# Fitting a small β-sheet to the thioesterase YbgC

How can one small protein cover an oily patch, pair with exposed backbone and accommodate a cluster of charges, all at once? That was the problem posed by this site on the bacterial acyl-CoA thioester hydrolase YbgC, where nonpolar helix faces lay beside charged strands and a tail carrying a tryptophan.

The target sequence: MSERHRFDVRVYYEDTDAAGIVYHANYLKFAERARTEMLRALGLDQETLARCCGVRFVVRRCRAEFLAPARLDDRLTVETAIRRIRGARMWLQHEVWAAGRHVAELEVEIVAIDANMRPVRMARVPILAPLAAAAGDAAEVRRGEDPEWIR

The starting binder, a 69-residue miniprotein: RREREIEGFLPVRVEKPDGTVTYVIVFKFLVRDLETGEEEVEFFIRAPSRPITRAEAEEEGREYVRRLQ

Co-folded model of the target and the binder:
Amino acid sequence: MSERHRFDVRVYYEDTDAAGIVYHANYLKFAERARTEMLRALGLDQETLARCCGVRFVVRRCRAEFLAPARLDDRLTVETAIRRIRGARMWLQHEVWAAGRHVAELEVEIVAIDANMRPVRMARVPILAPLAAAAGDAAEVRRGEDPEWIR
Amino acid sequence: RREREIEGFLPVRVEKPDGTVTYVIVFKFLVRDLETGEEEVEFFIRAPSRPITRAEAEEEGREYVRRLQ
């Protein structure tokens, strides 16, 4: 059982090439939608961040592996996990599944930026700070402020 | 190919712009690649459908850990 955020996508004709196979670039779009909805569930939708804090996310890097084809009318599930938050950056993993078959995997690095396109440390943004503390690298919390994880 | 072991969870306070306070639950997993032996950390986030207290989030997290054991 996965506690990852799940976002379901039905493959439509527009998502496929002539053979009815999902064109690889569309996995980035599915992942972006899934990531957006995960953040929205946390109260961190992009409109709120922009309005309240002048912050938005941009993708800096994306690495994708295409493991198996997905076809027209497949129901895909995109699972999203946060790997790390450091400074202005967040690393996420997206796994794309079709009925239990692993069809794609994406690693995405996003950056929080202000209106002047300058990086903004997530710990300095009030609504992001708790998430940054929870998902921070232990080595990055050298000021003696490690979260006390409940076992 | 990958083995996940839960290391713990943490209730995290979220205050929305309208002043509403709720909690989400962050689960921390150690992920080991069984072929390379490499270890990574993954954080899985559960956001309740309604606002909950820290105590409710903690109870939900403990229940999840019990089910994994």

Nothing was measured in a lab: every structure and every outcome was a computer prediction. Each mutant combined a few swaps, chosen by a script, and was compared with the reference, the best design so far. Its swaps were carried forward only if it became the new reference.

## The charged patch and the nonpolar face

The first mutant, E42D+R67N, was predicted to bind worse. Binder E42, on strand 3, had formed salt bridges with target R4 and R83, while R67, on the binder's helix, only grazed target M1. The mutant could not be placed reliably, so its new contacts were unknown.

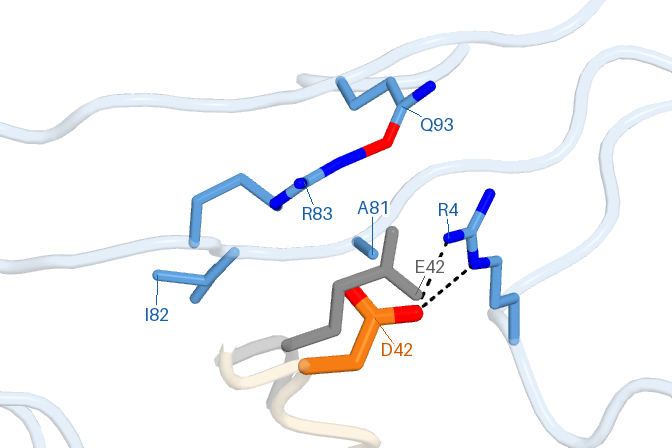
E42D is shown with target R4, A81, I82, R83 and Q93, with the old side chain gray, the new one orange and the target's residues blue. Dashes in these pictures mark polar contacts in a single prediction; a bond that most other predictions lack is treated as absent in the text.

With E42D+R67M, predicted binding was about unchanged. The shorter D42 kept only the bridge to target R83, M67 found no lasting partner, and the binder shifted, bringing its K16 against target A41 and L42. Since both mutants shared E42D, their difference pointed to position 67, perhaps because methionine suits a helix better than asparagine.

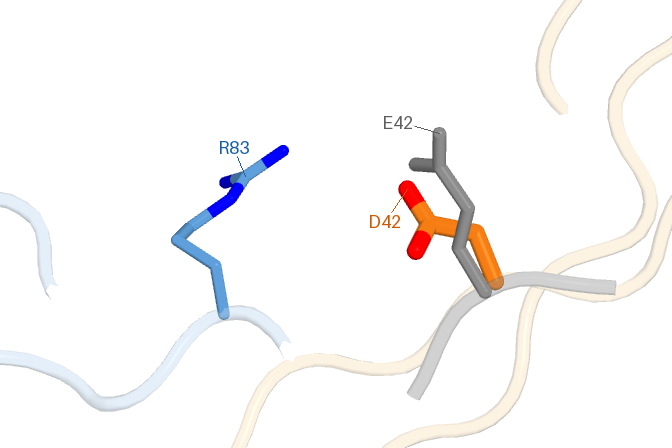
E42D is shown with target R83, the old binder overlaid on the new pose.

E7W+K28L+F43L also made little difference to predicted binding. W7 on strand 1 and L28 on strand 2 both lay against target V141 and W149. On strand 3, L43 kept its backbone hydrogen bond to target I82 but lost packing against I82, R83 and W149. Gains and losses may have cancelled.

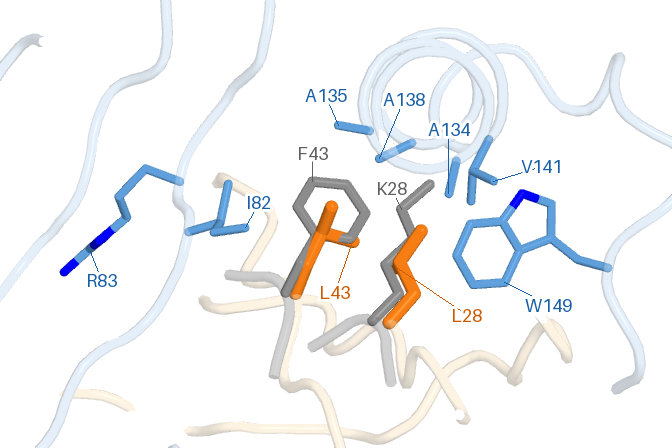
F43L and K28L appear with target I82, R83, A135, A138, V141 and W149.

R2F+R4F+L10Y, all on strand 1, was predicted to bind worse. The binder's two arginines had paired with target E105 and E95, and its L10 had nestled among target A134, P147 and W149. No trustworthy pose emerged. Phenylalanine cannot form salt bridges, but the bulkier tyrosine might equally have mattered.

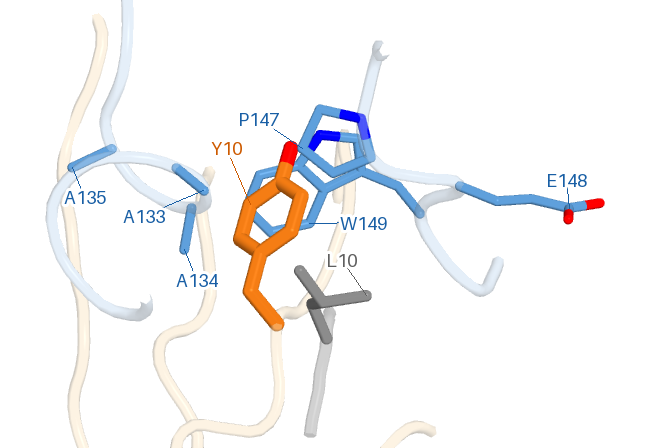
L10Y is shown near target A134, P147, E148 and W149, the mutant overlaid on the reference pose.

V12M+F43L was predicted to bind far better, and became the reference. On strand 1, M12 rested on target P130, as valine had. L43 kept its backbone bond and packed against target I82, A134, A135 and W149. Nearby, binder I45 gained a backbone hydrogen bond to target H5 and contact with M38, while binder V14 replaced V24 against target L42. The sheet may have seated more snugly, but neither swap was tested alone, and F43L had already appeared without a net gain.

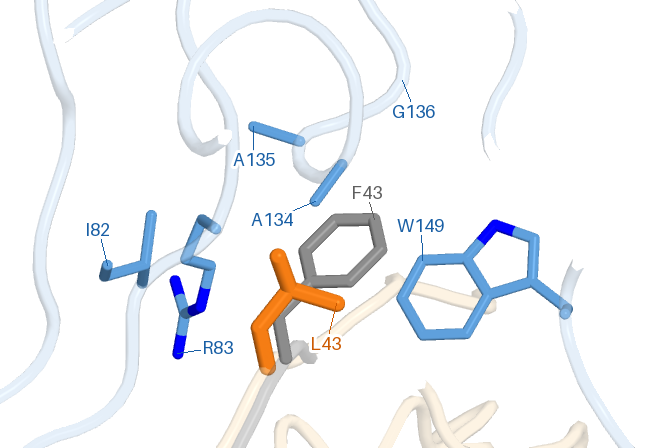
F43L appears among target I82, R83, A134, A135 and W149.

## The rim and the target's C-terminal tail

E40R+E63D left predicted binding about where it was. On strand 3, R40 still lay against target R83, but as a like charge, and the bridges to R83 from binder positions 40 and 42 disappeared. On the helix, D63 gave up a faint contact with target M1. Those bridges seemed dispensable here, perhaps because water screens surface charges.

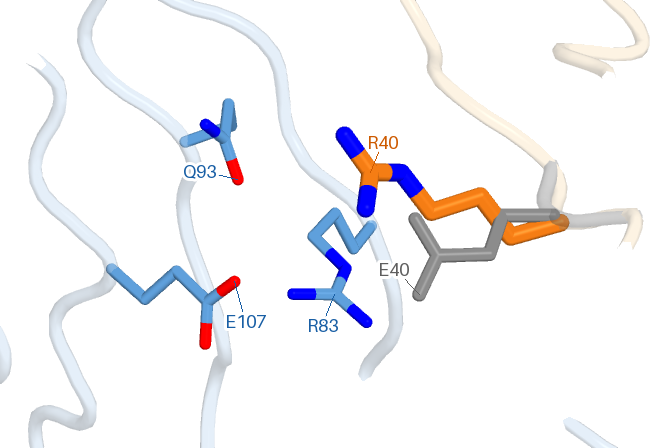
E40R is shown with target R83, Q93 and E107.

For the loop swaps P17K+A47L, the prediction was far worse binding. Binder P17 had only brushed target T48 and R51, and binder A47 had hardly reached target A41. The mutant had no dependable pose, and such light contacts did not explain the loss. Proline restricts the backbone, so altered loop shape was one possibility.

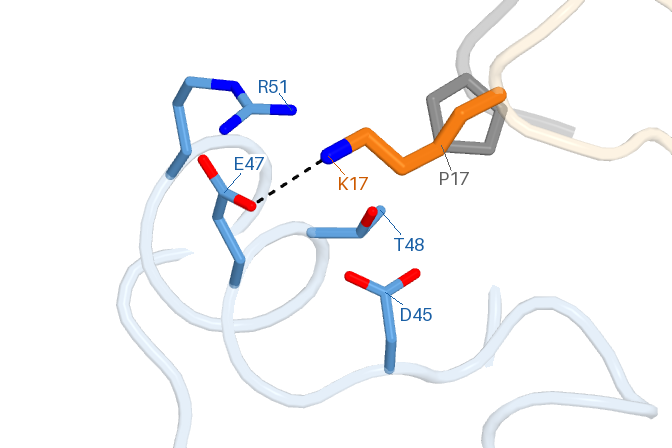
P17K appears beside target D45, E47, T48 and R51.

L10R+V14A, on strand 1, was predicted to bind far worse. R10 still touched target P147 and W149, and A14 still touched target L42, though binder P11 left target I150. So small a change in contacts explained little. Plausibly, a charge suited the tail poorly, or alanine covered too little of the target's leucine.

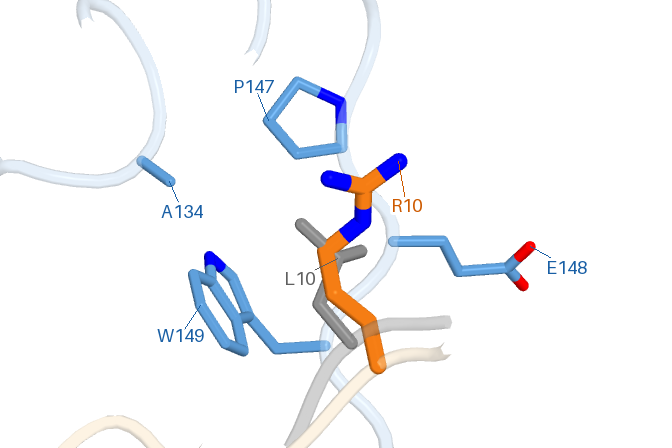
L10R is shown with target A134, P147, E148 and W149.

Predicted binding was also far worse with G8Y+E58W. G8 on strand 1 had skimmed target W149, I150 and R151, and E58 on the binder's helix had leaned on I150. Two large rings may have crowded the tail, although there was no reliable structure to check.

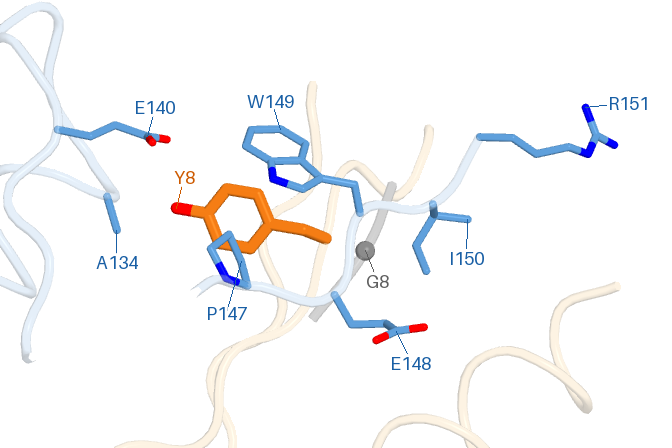
G8Y appears with target A134, E140 and tail residues P147 to R151.

L10R+V41Y was predicted to bind worse. This time R10 traded target P147 for a salt bridge with E148, while Y41 on strand 3 reached target A138, where valine had merely grazed I82 and R83. Added contacts thus brought no benefit. Both mutants containing L10R had fallen behind, which cast suspicion on that swap without isolating it.

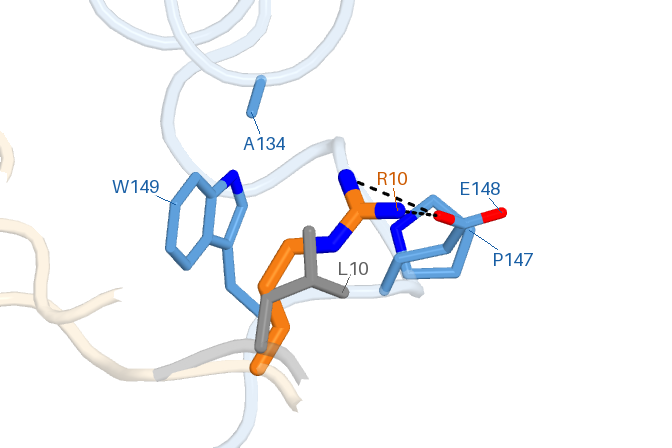
L10R is drawn beside target A134, P147, E148 and W149.

On strand 2, V24I+K28M gave far worse predicted binding. Binder V24 had sat at the fringe of target A41 and L42, and binder K28 had lain against target W149. The mutant found no convincing placement, and the cause remained unclear, especially as an earlier mutant had tolerated an uncharged leucine at 28.

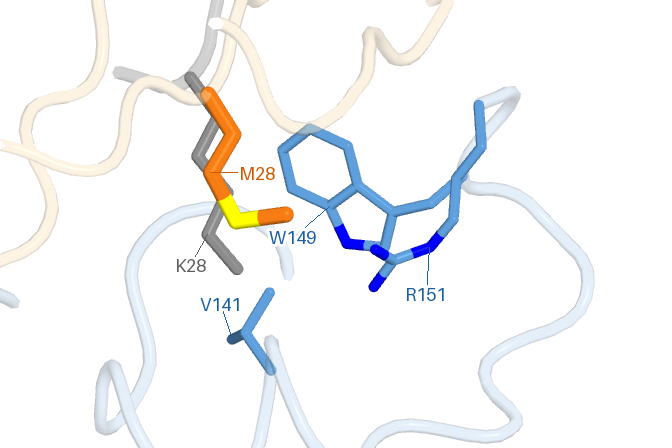
K28M is shown with target V141, W149 and R151.

R2D+E40W was predicted to bind worse. Binder R2 had bridged to target E95, whereas D2 held no steady contact. W40 stayed against target R83 without the salt bridge. Since losing that bridge had been tolerated before, an acid near the target's glutamates seemed the likelier cost.

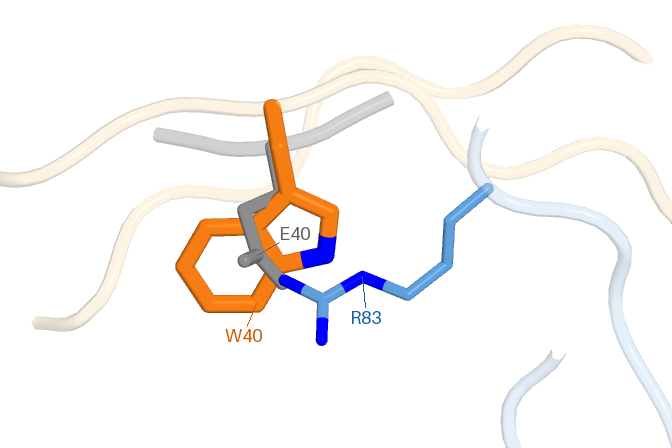
E40W appears next to target R83.

E7L+K28A+R46P, one swap on each strand, was predicted to bind far worse. Binder E7 had held target R151 by a salt bridge and a backbone hydrogen bond; L7 lost both and lay on target R142. A28 still touched target W149, and P46 added target S2 to the existing contact with M1. The tail may have lost an anchor, or proline, lacking a backbone NH, may have disturbed strand 3.

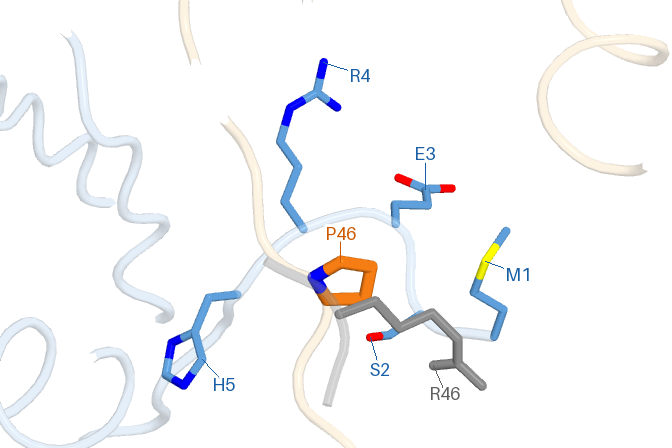
R46P is shown with target residues M1 to H5.

## The strand edges and the target's N-terminus

F27Y+F44H was predicted to bind better, and took over as the reference. Y27 on strand 2 packed against target E3, as phenylalanine had. H44 on strand 3 kept target R4 but let go of T80 and A81. Binder R46 gained a salt bridge with target E3, although binder E60 also drew near that acid. More polar rings may have suited this charged corner.

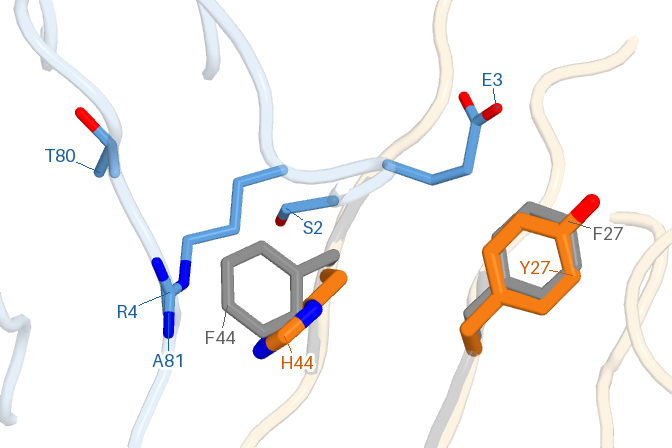
F44H and F27Y appear with target S2, E3, R4, T80 and A81.

With F9M+E40D+V41T, predicted binding improved, and this mutant became the reference. M9 on strand 1 preserved both the backbone pairing and the packing with target I150, which binder R62 now touched in place of P11. D40 bridged to target R84 as well as R83, and T41 made a hydrogen bond to the backbone of R83. These polar links offered a plausible reason, though no swap was isolated.

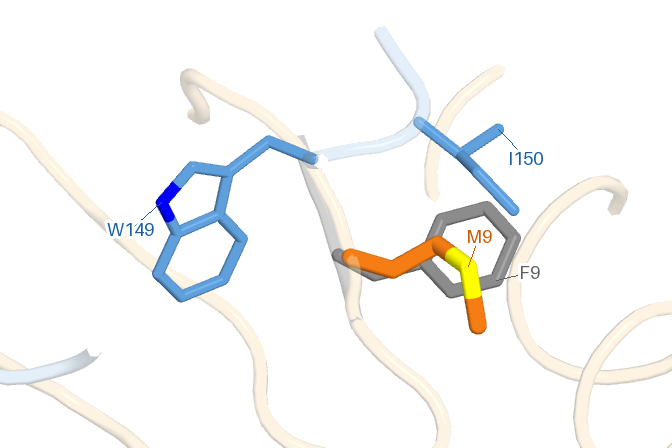
F9M is shown with target W149 and I150.

R4L+M9Q was predicted to bind worse. Binder R4 had sat near a like charge, the target's own R4, and leucine removed that repulsion but found no partner. Q9 kept methionine's contacts with target I150. Elsewhere, binder R2, L43 and R62 lost target E105, W149 and I150, respectively. Those indirect losses, or a polar amide against isoleucine, might have been responsible.

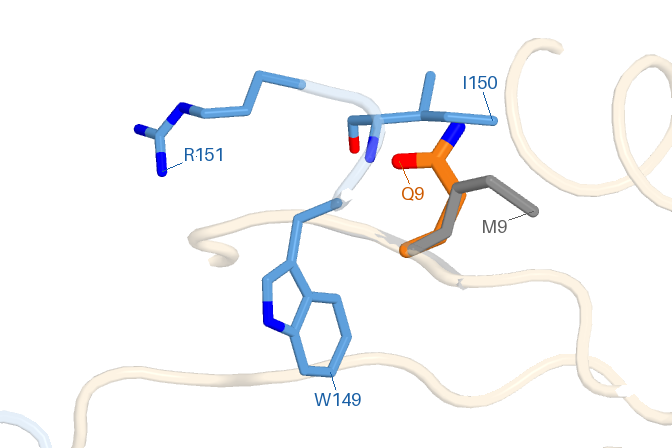
M9Q appears with target W149, I150 and R151.

For V26L+L43R, predicted binding was far worse. Both original side chains had met target W149, and L43 had also packed against target A134 and A135. No credible pose resulted. Burying a charge in that nonpolar pocket was probably costly, though the larger L26 could have contributed.

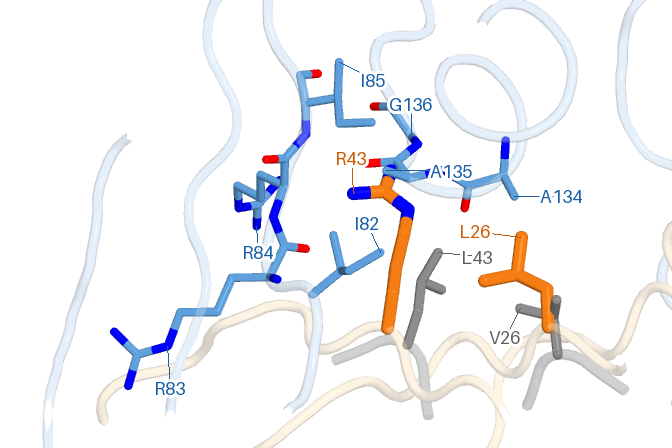
L43R and V26L are shown near target I82, R83, A134 and A135, the mutant overlaid on the reference pose.

## The whole interface

The best design carried F9M+V12M+F27Y+E40D+V41T+F43L+F44H. It was predicted to bind far better than the start, with a confidently modelled interface.

Its sequence: RREREIEGMLPMRVEKPDGTVTYVIVYKFLVRDLETGEEDTELHIRAPSRPITRAEAEEEGREYVRRLQ

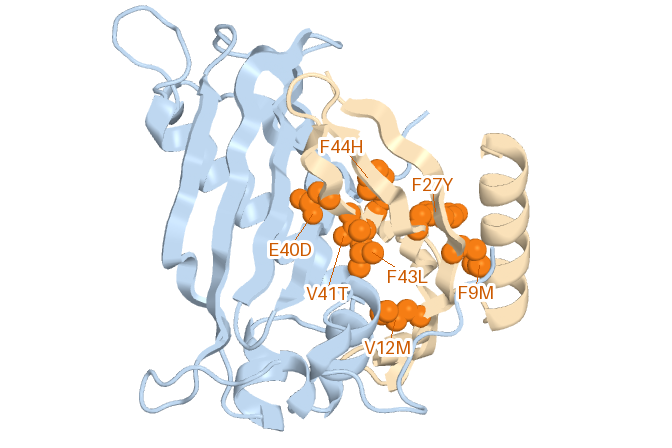
The whole final complex is shown with the target pale blue, the binder pale orange and the side chains that differ from the start as orange spheres.

The predictions favored a sheet that paired its backbone with the target's: binder position 9 with I150, 43 with I82, and 45 with H5. Around those bonds they favored medium-sized nonpolar side chains. Binder M9 covered target I150; binder L10, V26 and L43, along with K28, surrounded target W149; and binder M12, V14 and I45 met the target's helices at P130, L42 and M38.

At the rim, the favored designs were polar, with binder D40 and T41 by target R83 and R84, binder Y27, H44 and R46 by target E3 and R4, and binder R2 and E7 facing the target's glutamates and R151, respectively.

Because swaps always came in groups, the warnings remained inferences. The predictions leaned against arginine at binder positions 10 and 43, losing the arginine at 2, large rings at 8 and 58, and removing proline at 17 or adding it at 46. Overall, they favored keeping the nonpolar center uncharged and uncrowded, with polar side chains around its edge.